Review of a two-helix minibinder against a clostridial DUF2889 domain protein

The target is a DUF2889 domain-containing protein from Clostridium.

Target sequence: MEKSLYSRNFEVNYYGVEDNIWRTISHLTDRQHDIQVIVDVSVPDMIILDARVELLRYPIKDCILIKDKMKELIGIDVISEFRSKCDELFSSEMGCGNVRMLLGISVPGVIFNYFPHQIKIGNMTENQWWDFCKEKLPKACIAHTIMSNNA
Starting design, 65 residues: SLEAEKKALKKILRSLRRQLKSLKFQLKKASPKDRPKIEKQIKKVKKQIDIVGIELVKVALIMIQ

Every structure and outcome below is computed; no assay has tested any of these designs.

1. Candidate 1 changes the starting design at two helix 2 positions, K58E and A60N. Checked in silico, the pair looks like a large binder downgrade, so the starting design remains the current lead. In the lead, the binder's Lys58 lies against the target's Phe115 and Phe132, and Ala60 sits against the target's Ile79 and Ile111. The model places neither new side chain dependably, so there are no new contacts to compare. A likely factor is that both changes put a more polar or oppositely charged group beside greasy target residues.

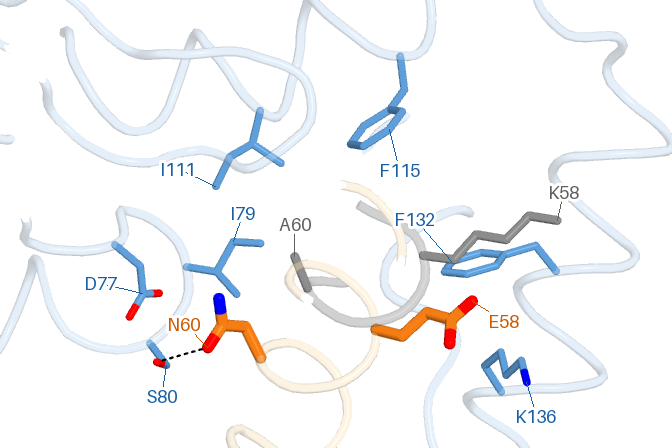
Close-up of K58E and A60N, with the old side chains in gray, the new ones in orange and the target's residues, including Ile79, Ile111, Phe115 and Phe132, in blue. Each close-up shows one of several predicted models, with close polar atoms joined by dashes; the text counts only contacts that most of the models share.

2. Candidate 2 pairs K6Y with I12E, both in helix 1. Within the binding region of the binder, these changes are predicted to disfavor binding to the target, and the current lead stands. Lys6 forms a salt bridge with the target's Asp77, a hydrogen bond to Ser80 and a contact with Ile79. Tyr6 keeps a hydrogen bond to Asp77 and the Ile79 contact but loses Ser80. Residue 12 has no steady target contact either way. Tyrosine carries no positive charge to pair with Asp77, which probably contributes.

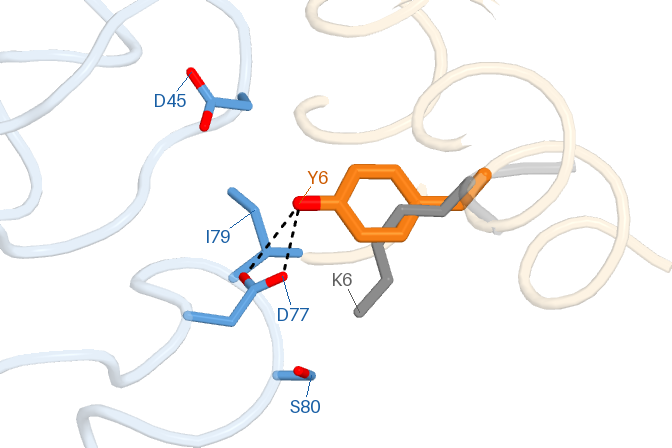
Close-up of K6Y beside the target's Asp45, Asp77, Ile79 and Ser80.

3. Candidate 3 combines E3K in helix 1 with V57E in helix 2. What the two do, basically, is reduce predicted binding by a wide margin; neither is kept. Glu3 only grazes the target's Ser80. Val57 is far more involved, lying against the target's Pro44, Met46, Ile111, Tyr114 and Phe115. Neither replacement has a dependable modelled position. The plausible reading is that a charged glutamate is poorly suited to Val57's mostly nonpolar surroundings, though E3K is not tested separately.

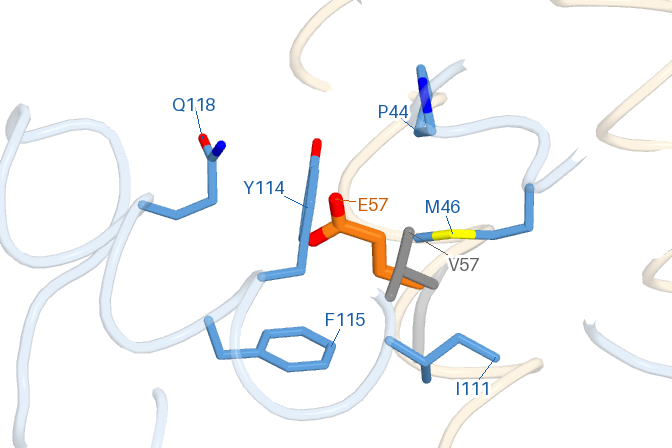
Close-up of V57E, laid onto the earlier design's pose, near the target's Pro44, Met46, Ile111, Tyr114 and Phe115.

4. Candidate 4 brings K6Y back, this time with K58Q. Re: K6Y and K58Q on this binder, the prediction is looser binding than the current lead, which therefore stays. Tyr6 again hydrogen-bonds to the target's Asp77 and touches Ile79, without the salt bridge or the Ser80 hydrogen bond. Gln58 holds the same two target phenylalanines as Lys58, Phe115 and Phe132. Since contacts at 58 are unchanged, the lost charge pairing at 6 is the likelier weakness, but the pair does not prove it.

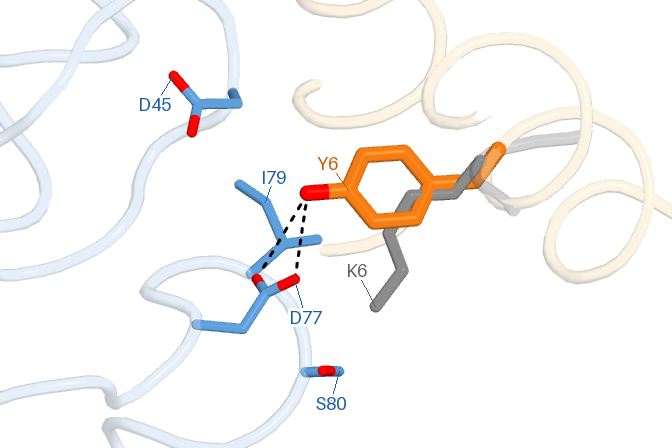
Close-up of K6Y in the second pairing, with the target's Asp45, Asp77, Ile79 and Ser80.

5. Candidate 5 places two larger nonpolar side chains on helix 2, K58M and A60F. Upon these changes, the complex with the target is predicted to form less readily, and the lead is unchanged. Met58 keeps the target's Phe115 and Phe132 and adds Met124. Phe60 trades Ile111 for Asp45 and Met46 while keeping Ile79. Elsewhere, the binder's Lys46 gains a salt bridge with the target's Asp19 and Leu56 reaches Pro44, yet Lys6 loses all its listed contacts. The bulk of Phe60 may be what displaces Lys6.

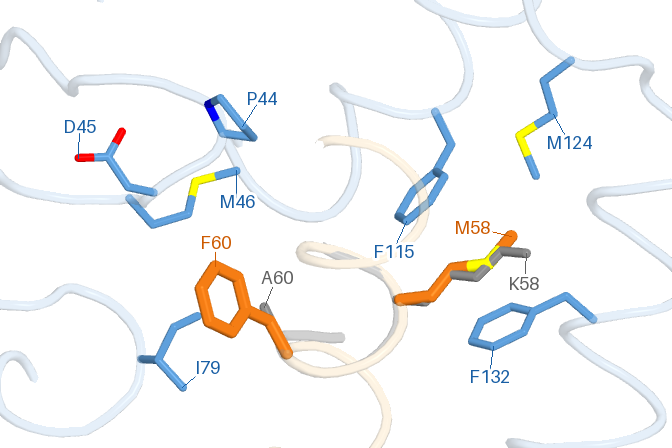
Close-up of K58M and A60F, with the target's Asp45, Met46, Ile79, Phe115, Met124 and Phe132 among the residues drawn.

6. Candidate 6 joins S31G, in the loop between the helices, to V57N. Once these are made, the interaction with the target is strongly undermined, by prediction, and the current lead holds. Ser31 has no steady target contact to lose, whereas Val57 has its five-residue patch around the target's Met46 and Phe115. The model gives no dependable placement for Gly31 or Asn57. Asparagine's polarity probably fits that patch poorly, although a glycine in the loop could also matter.

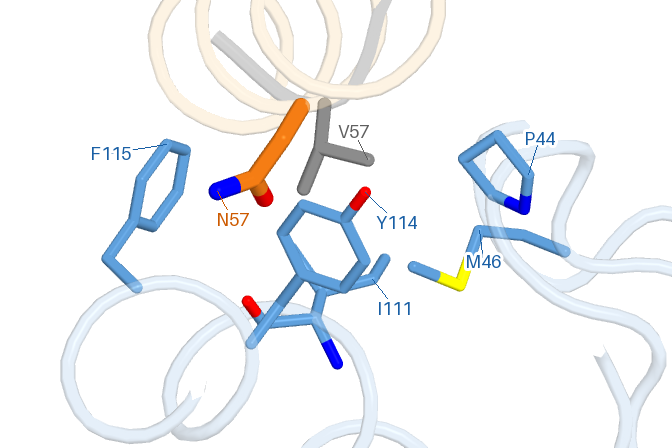
Close-up of V57N, laid onto the earlier design's pose, near the target's Pro44, Met46, Ile111, Tyr114 and Phe115.

7. Candidate 7 makes V57Q and I62W, both in helix 2. Checked in silico, this looks like a large downgrade for the binder, and neither change is carried forward. In the lead, Ile62 lies against the target's Phe132 and the Lys136 side chain, while Val57 covers its usual patch. Neither Gln57 nor Trp62 is placed dependably. Glutamine is polar where valine is not, and that may weigh here, but the much larger tryptophan is an equally open explanation.

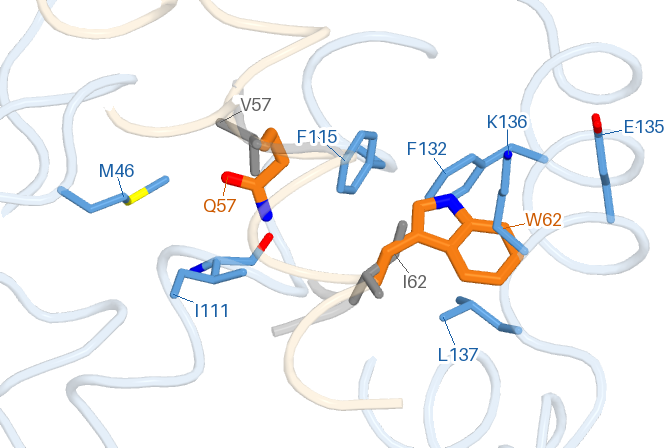
Close-up of V57Q and I62W, laid onto the earlier design's pose, near the target's Met46, Ile111, Phe115, Phe132 and Lys136.

8. Candidate 8 swaps K10Y in helix 1 and L56N in helix 2. Within the binding region of the binder, the pair is predicted to disfavor binding strongly, leaving the lead in place. Lys10 makes a salt bridge with the target's Asp77 and a hydrogen bond to the backbone of Asp45. Tyr10 instead rests on Asp45 and Ile47. Asn56 gives up Leu56's contact with Asp45 for a hydrogen bond to the backbone of Pro44. New contacts from the binder's Lys46, Lys47 and Ile49 do not rescue the prediction; losing the positive charge at 10 is a probable cost.

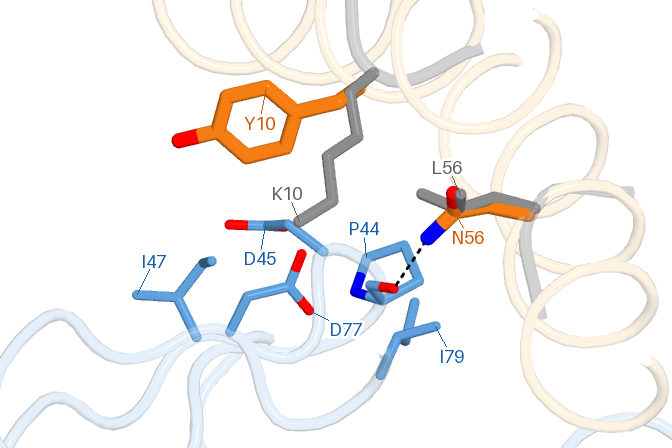
Close-up of K10Y and L56N, with the target's Pro44, Asp45, Ile47, Asp77 and Ile79.

9. Candidate 9 tries K10F together with Q65R at the binder's C-terminal end. What these changes do, basically, is cut predicted binding sharply, so the current lead continues. Phe10 keeps only a packing contact with the target's Asp45; the hydrogen bond there and the salt bridge with Asp77 are gone. Arg65 touches the target's Leu137 just as Gln65 does, and the binder's Lys47 picks up a hydrogen bond to Asn123. Phenylalanine can offer neither charge nor a hydrogen bond to the two aspartates, a reasonable explanation for much of the drop.

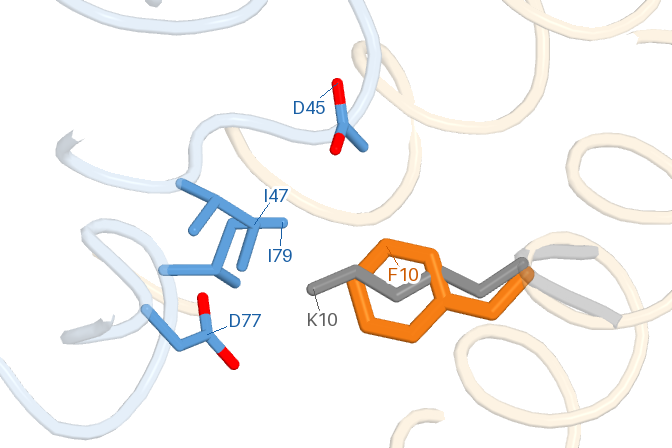
Close-up of K10F, with the target's Asp45, Ile47, Asp77 and Ile79.

10. Candidate 10 applies D50N and I62V, two modest substitutions in helix 2. Re: D50N and I62V on this binder, the prediction is binding about the same as the current lead, and the lead is not replaced. Asp50 and Asn50 both make only marginal contact with the target's Asn123. Val62 keeps Phe132 but no longer reaches Lys136. Valine is still nonpolar, only smaller, which may be why the trimmed contact costs little.

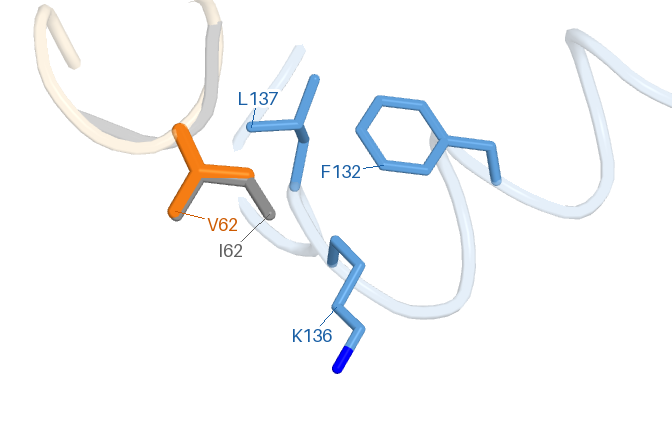
Close-up of I62V, with the target's Phe132, Lys136 and Leu137.

11. Candidate 11 sets E3D in helix 1 alongside L61F in helix 2. Upon these changes, the complex is predicted to form about as readily as before, and the current lead is retained. Asp3 loses the faint touch on the target's Ser80. Phe61 lies against the same five target residues as Leu61: Ile111, Phe112, Phe115, Trp129 and Leu137. Both side chains are large and nonpolar, so the swap plausibly preserves what this greasy pocket needs.

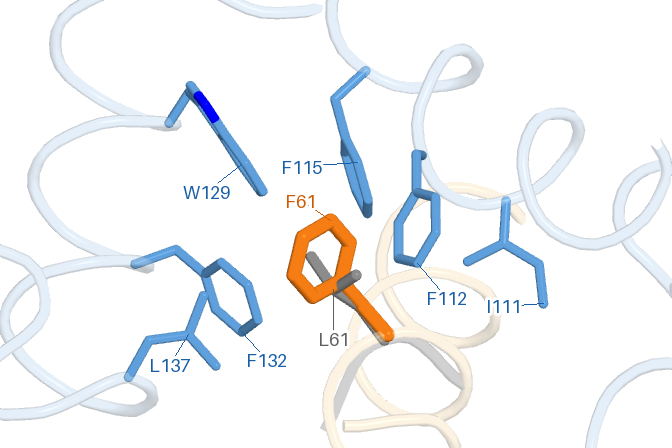
Close-up of L61F, surrounded by the target's Ile111, Phe112, Phe115, Trp129, Phe132 and Leu137.

12. Candidate 12 carries K6Q and A60E. Once both are made, the interaction with the target is, by prediction, heavily undermined, and the lead remains as it was. Gln6 only brushes the target's Asp77 and Ile79, with no salt bridge and no hydrogen bond to Ser80. Glu60 keeps Ile79 but drops Ile111. Nearby, the binder's Val57 also loses Ile111, and Ile64 loses both isoleucines; Leu56 gains Pro44. Neutral glutamine cannot replace lysine's charge, a likely part of the loss, while the share due to Glu60 is unknown.

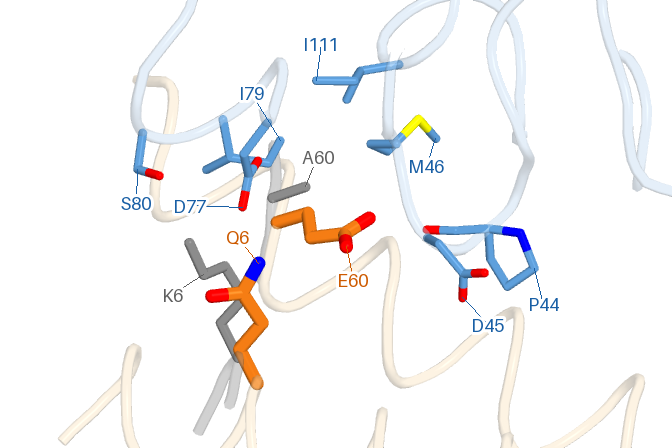
Close-up of K6Q and A60E, with the target's Asp45, Asp77, Ile79, Ser80 and Ile111 among the residues drawn.

13. Candidate 13 turns two lysines into nonpolar residues, K6M and K58L. Checked in silico, it looks like a binder downgrade, and the current lead survives. Met6 holds on to the target's Ile79 but loses both the Asp77 salt bridge and the Ser80 hydrogen bond. Leu58 keeps Phe115 and Phe132. The binder's Ala60 also loses Ile111. The contacts point to the uncharged residue at 6 rather than to Leu58, without separating the two.

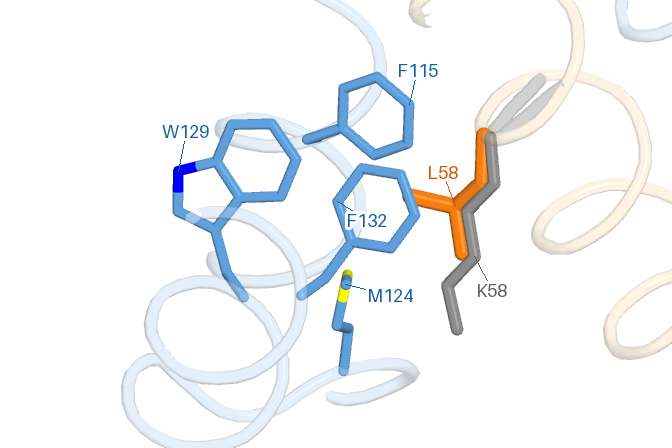
Close-up of K58L, with the target's Phe115, Met124, Trp129 and Phe132.

14. Candidate 14 reshapes helix 2 with V57L and I64L. Within the binding region of the binder, this pair is predicted to favor binding to the target, so both changes are carried forward in a new current lead. Leu57 keeps the target's Met46, Ile111, Tyr114 and Phe115 while giving up Pro44, which the binder's Ile49 now covers. Leu64 touches Ile79 and Ile111 only lightly. Lys46 gains a salt bridge with the target's Asp19, and Asp50 packs against Gln118. Leucine's extra size at a nonpolar patch may help, but the gain belongs to the pair.

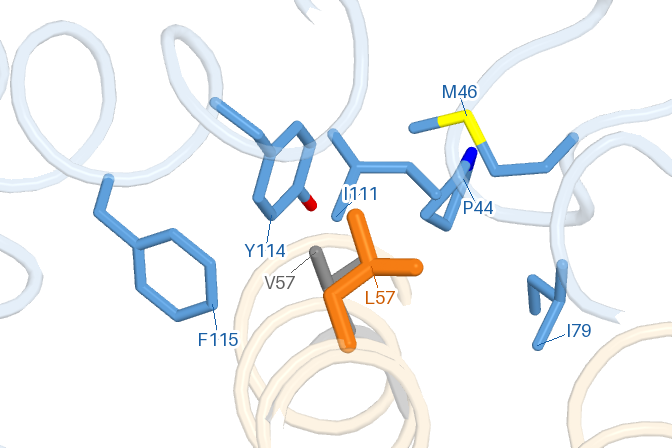
Close-up of V57L, with the target's Pro44, Met46, Ile111, Tyr114 and Phe115 among the residues drawn.

15. Candidate 15 builds on that lead with L13V and R17M in helix 1. What the two do, basically, is boost predicted binding, and both join the current lead. Val13 keeps Leu13's contacts with the target's Pro44 and Asp45. Arg17 had a salt bridge with Asp45, a hydrogen bond to the backbone of Val43 and a contact with Asn20; Met17 retains only packing, on Asn20 and Asp45. In compensation, perhaps, the binder's Lys24 gains a salt bridge with Asp19 and Lys47 a hydrogen bond to Asn123. Local contacts alone do not explain the improvement.

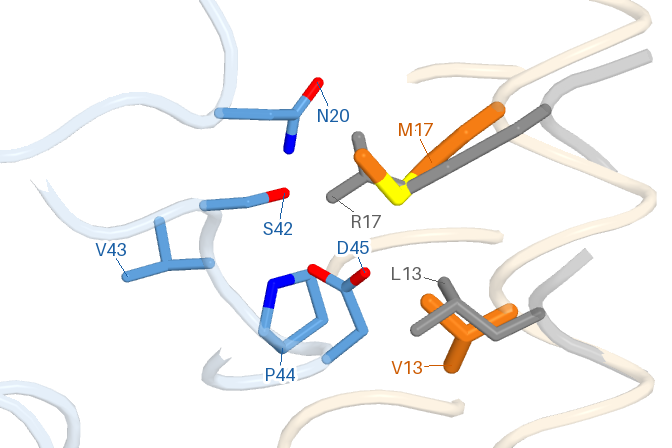
Close-up of L13V and R17M, with the target's Asn20, Ser42, Val43, Pro44 and Asp45.

16. Candidate 16 alters helix 2 of the new lead with K47R and A60K. Re: K47R and A60K on this binder, the prediction is looser binding, and the lead keeps Lys47 and Ala60. Arg47 barely meets the target's Asn123, where Lys47 has a hydrogen bond. Lys60 forms a salt bridge with Asp77 and a hydrogen bond to the backbone of Asp45, but Lys6 loses its own salt bridge with Asp77 and its contacts with Ile79 and Ser80. With both lysines positively charged, one seems to replace the other at Asp77 rather than add to it.

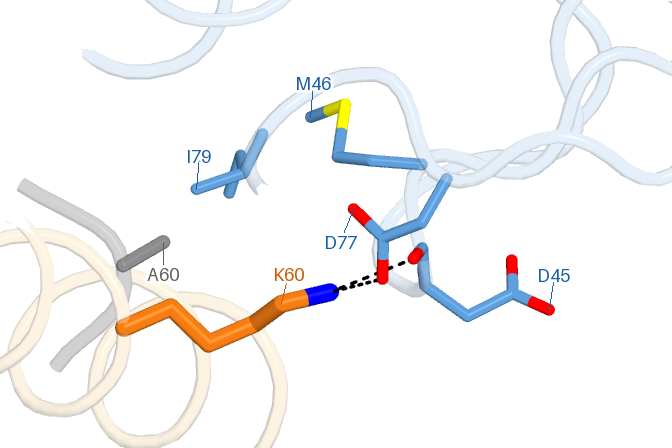
Close-up of A60K, with the target's Asp45, Met46, Asp77 and Ile79.

17. Candidate 17 tests M17I in helix 1 with G53D in helix 2. Upon these changes, the complex is predicted to form far less readily, and the current lead is untouched. Ile17 has no steady contact with the target, whereas Met17 packs on Asn20 and Asp45. Asp53 packs on the target's Pro44, which Gly53 only grazes along with Tyr114. Leu56 and Leu57 also gain Pro44, and Leu64 gains Ile79, but Lys6 loses every listed contact. Isoleucine's shorter side chain may fail to reach; the effect of Asp53 cannot be separated.

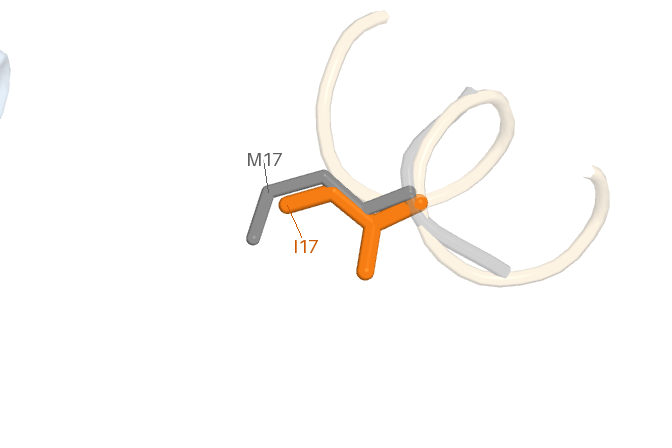
Close-up of M17I, with the old binder laid onto the new pose and no target residue close enough to be drawn.

18. Candidate 18 introduces two rings, K10H and G53F. Once both are made, the interaction with the target is, by prediction, severely undermined, and the lead keeps Lys10 and Gly53. In the lead, Lys10 has its salt bridge with the target's Asp77 and its hydrogen bond to the backbone of Asp45, while Gly53 lightly touches Pro44 and Tyr114. Neither new residue is placed dependably. Phenylalanine is far larger than glycine and may simply not fit there, but histidine's weaker positive charge could matter as much.

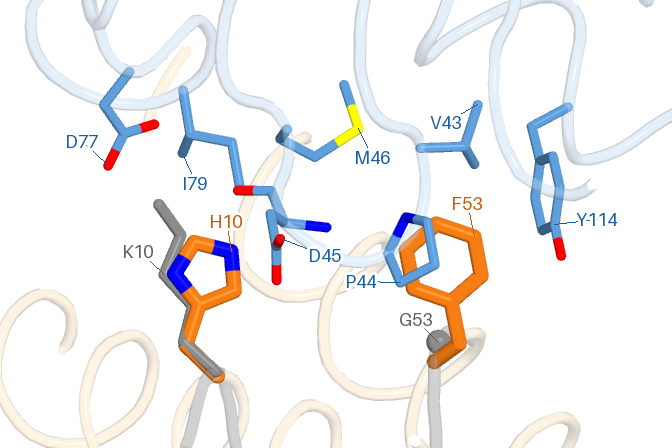
Close-up of K10H and G53F, with the target's Pro44, Asp45, Asp77, Ile79 and Tyr114 among the residues drawn.

19. Candidate 19 makes D50G and K58L in helix 2. Checked in silico, the pair looks like a wash, so neither change is adopted. Gly50 loses Asp50's packing on the target's Gln118 and its hydrogen bond to Asn123, though its backbone now hydrogen-bonds to Tyr114. Leu58 keeps Phe115 and Phe132 and adds Trp129. The binder's Arg14 gains a salt bridge with Asp45, while Lys47 loses its contacts with Asn123. Nonpolar leucine suits the aromatic residues around 58, and gains and losses appear to balance.

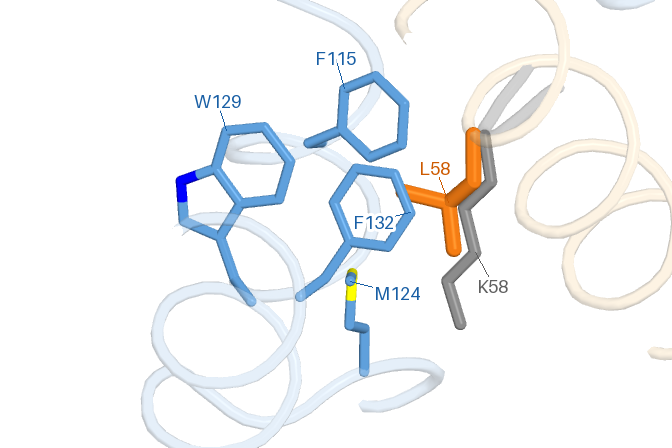
Close-up of K58L in the later lead, with the target's Phe115, Met124, Trp129 and Phe132.

The last current lead is the best design overall. It carries L13V, R17M, V57L and I64L, and is predicted to bind far better than the starting design.

Final design: SLEAEKKALKKIVRSLMRQLKSLKFQLKKASPKDRPKIEKQIKKVKKQIDIVGIELLKVALIMLQ

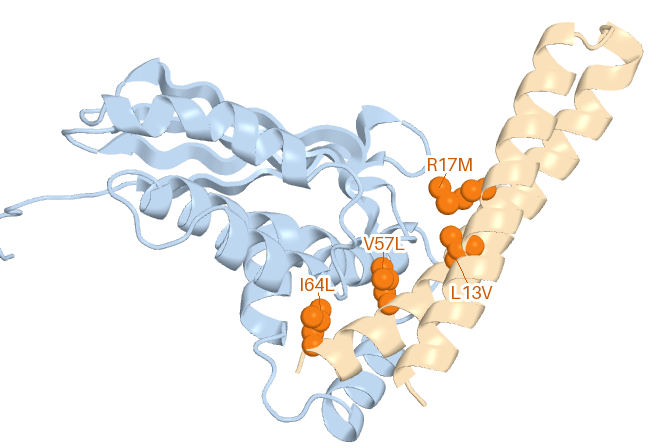
The whole final complex, with the target in pale blue, the binder in pale orange and the side chains that differ from the starting design as orange spheres.

What this target wants from a binder, as far as the predictions go, is a greasy helix 2 flanked by well-placed positive charges. At 57 they favor a nonpolar side chain for the patch around the target's Met46, Tyr114 and Phe115: leucine appears in an improving pair, while glutamate, asparagine and glutamine each appear in pairs that fall far behind. Position 61 wants a large nonpolar residue, with leucine and phenylalanine about equal, and 62 accepts isoleucine or valine.

At 6 and 10, the predictions favor lysine facing the target's Asp77, with Ser80 and Asp45 close by. Every tyrosine, glutamine or methionine tried at 6, and every aromatic tried at 10, sits in a losing pair. Lysines at 24 and 46 both pair with Asp19 in the final model, though neither was varied.

Small residues look safest at 60 and 53. Asparagine, phenylalanine, glutamate and lysine at 60 all come in weaker pairs, as do aspartate and phenylalanine at 53, so the advice is consistent but never isolated. Position 58 is more forgiving: leucine holds level in one pair, while glutamate appears in a pair that does much worse. Position 50 also tolerates asparagine or glycine. Along helix 1, valine at 13 and methionine at 17 are favored together, and isoleucine at 17 is doubtful. Above all, avoid polar or acidic groups in the greasy patch, and avoid new contacts that cost Lys6 its place.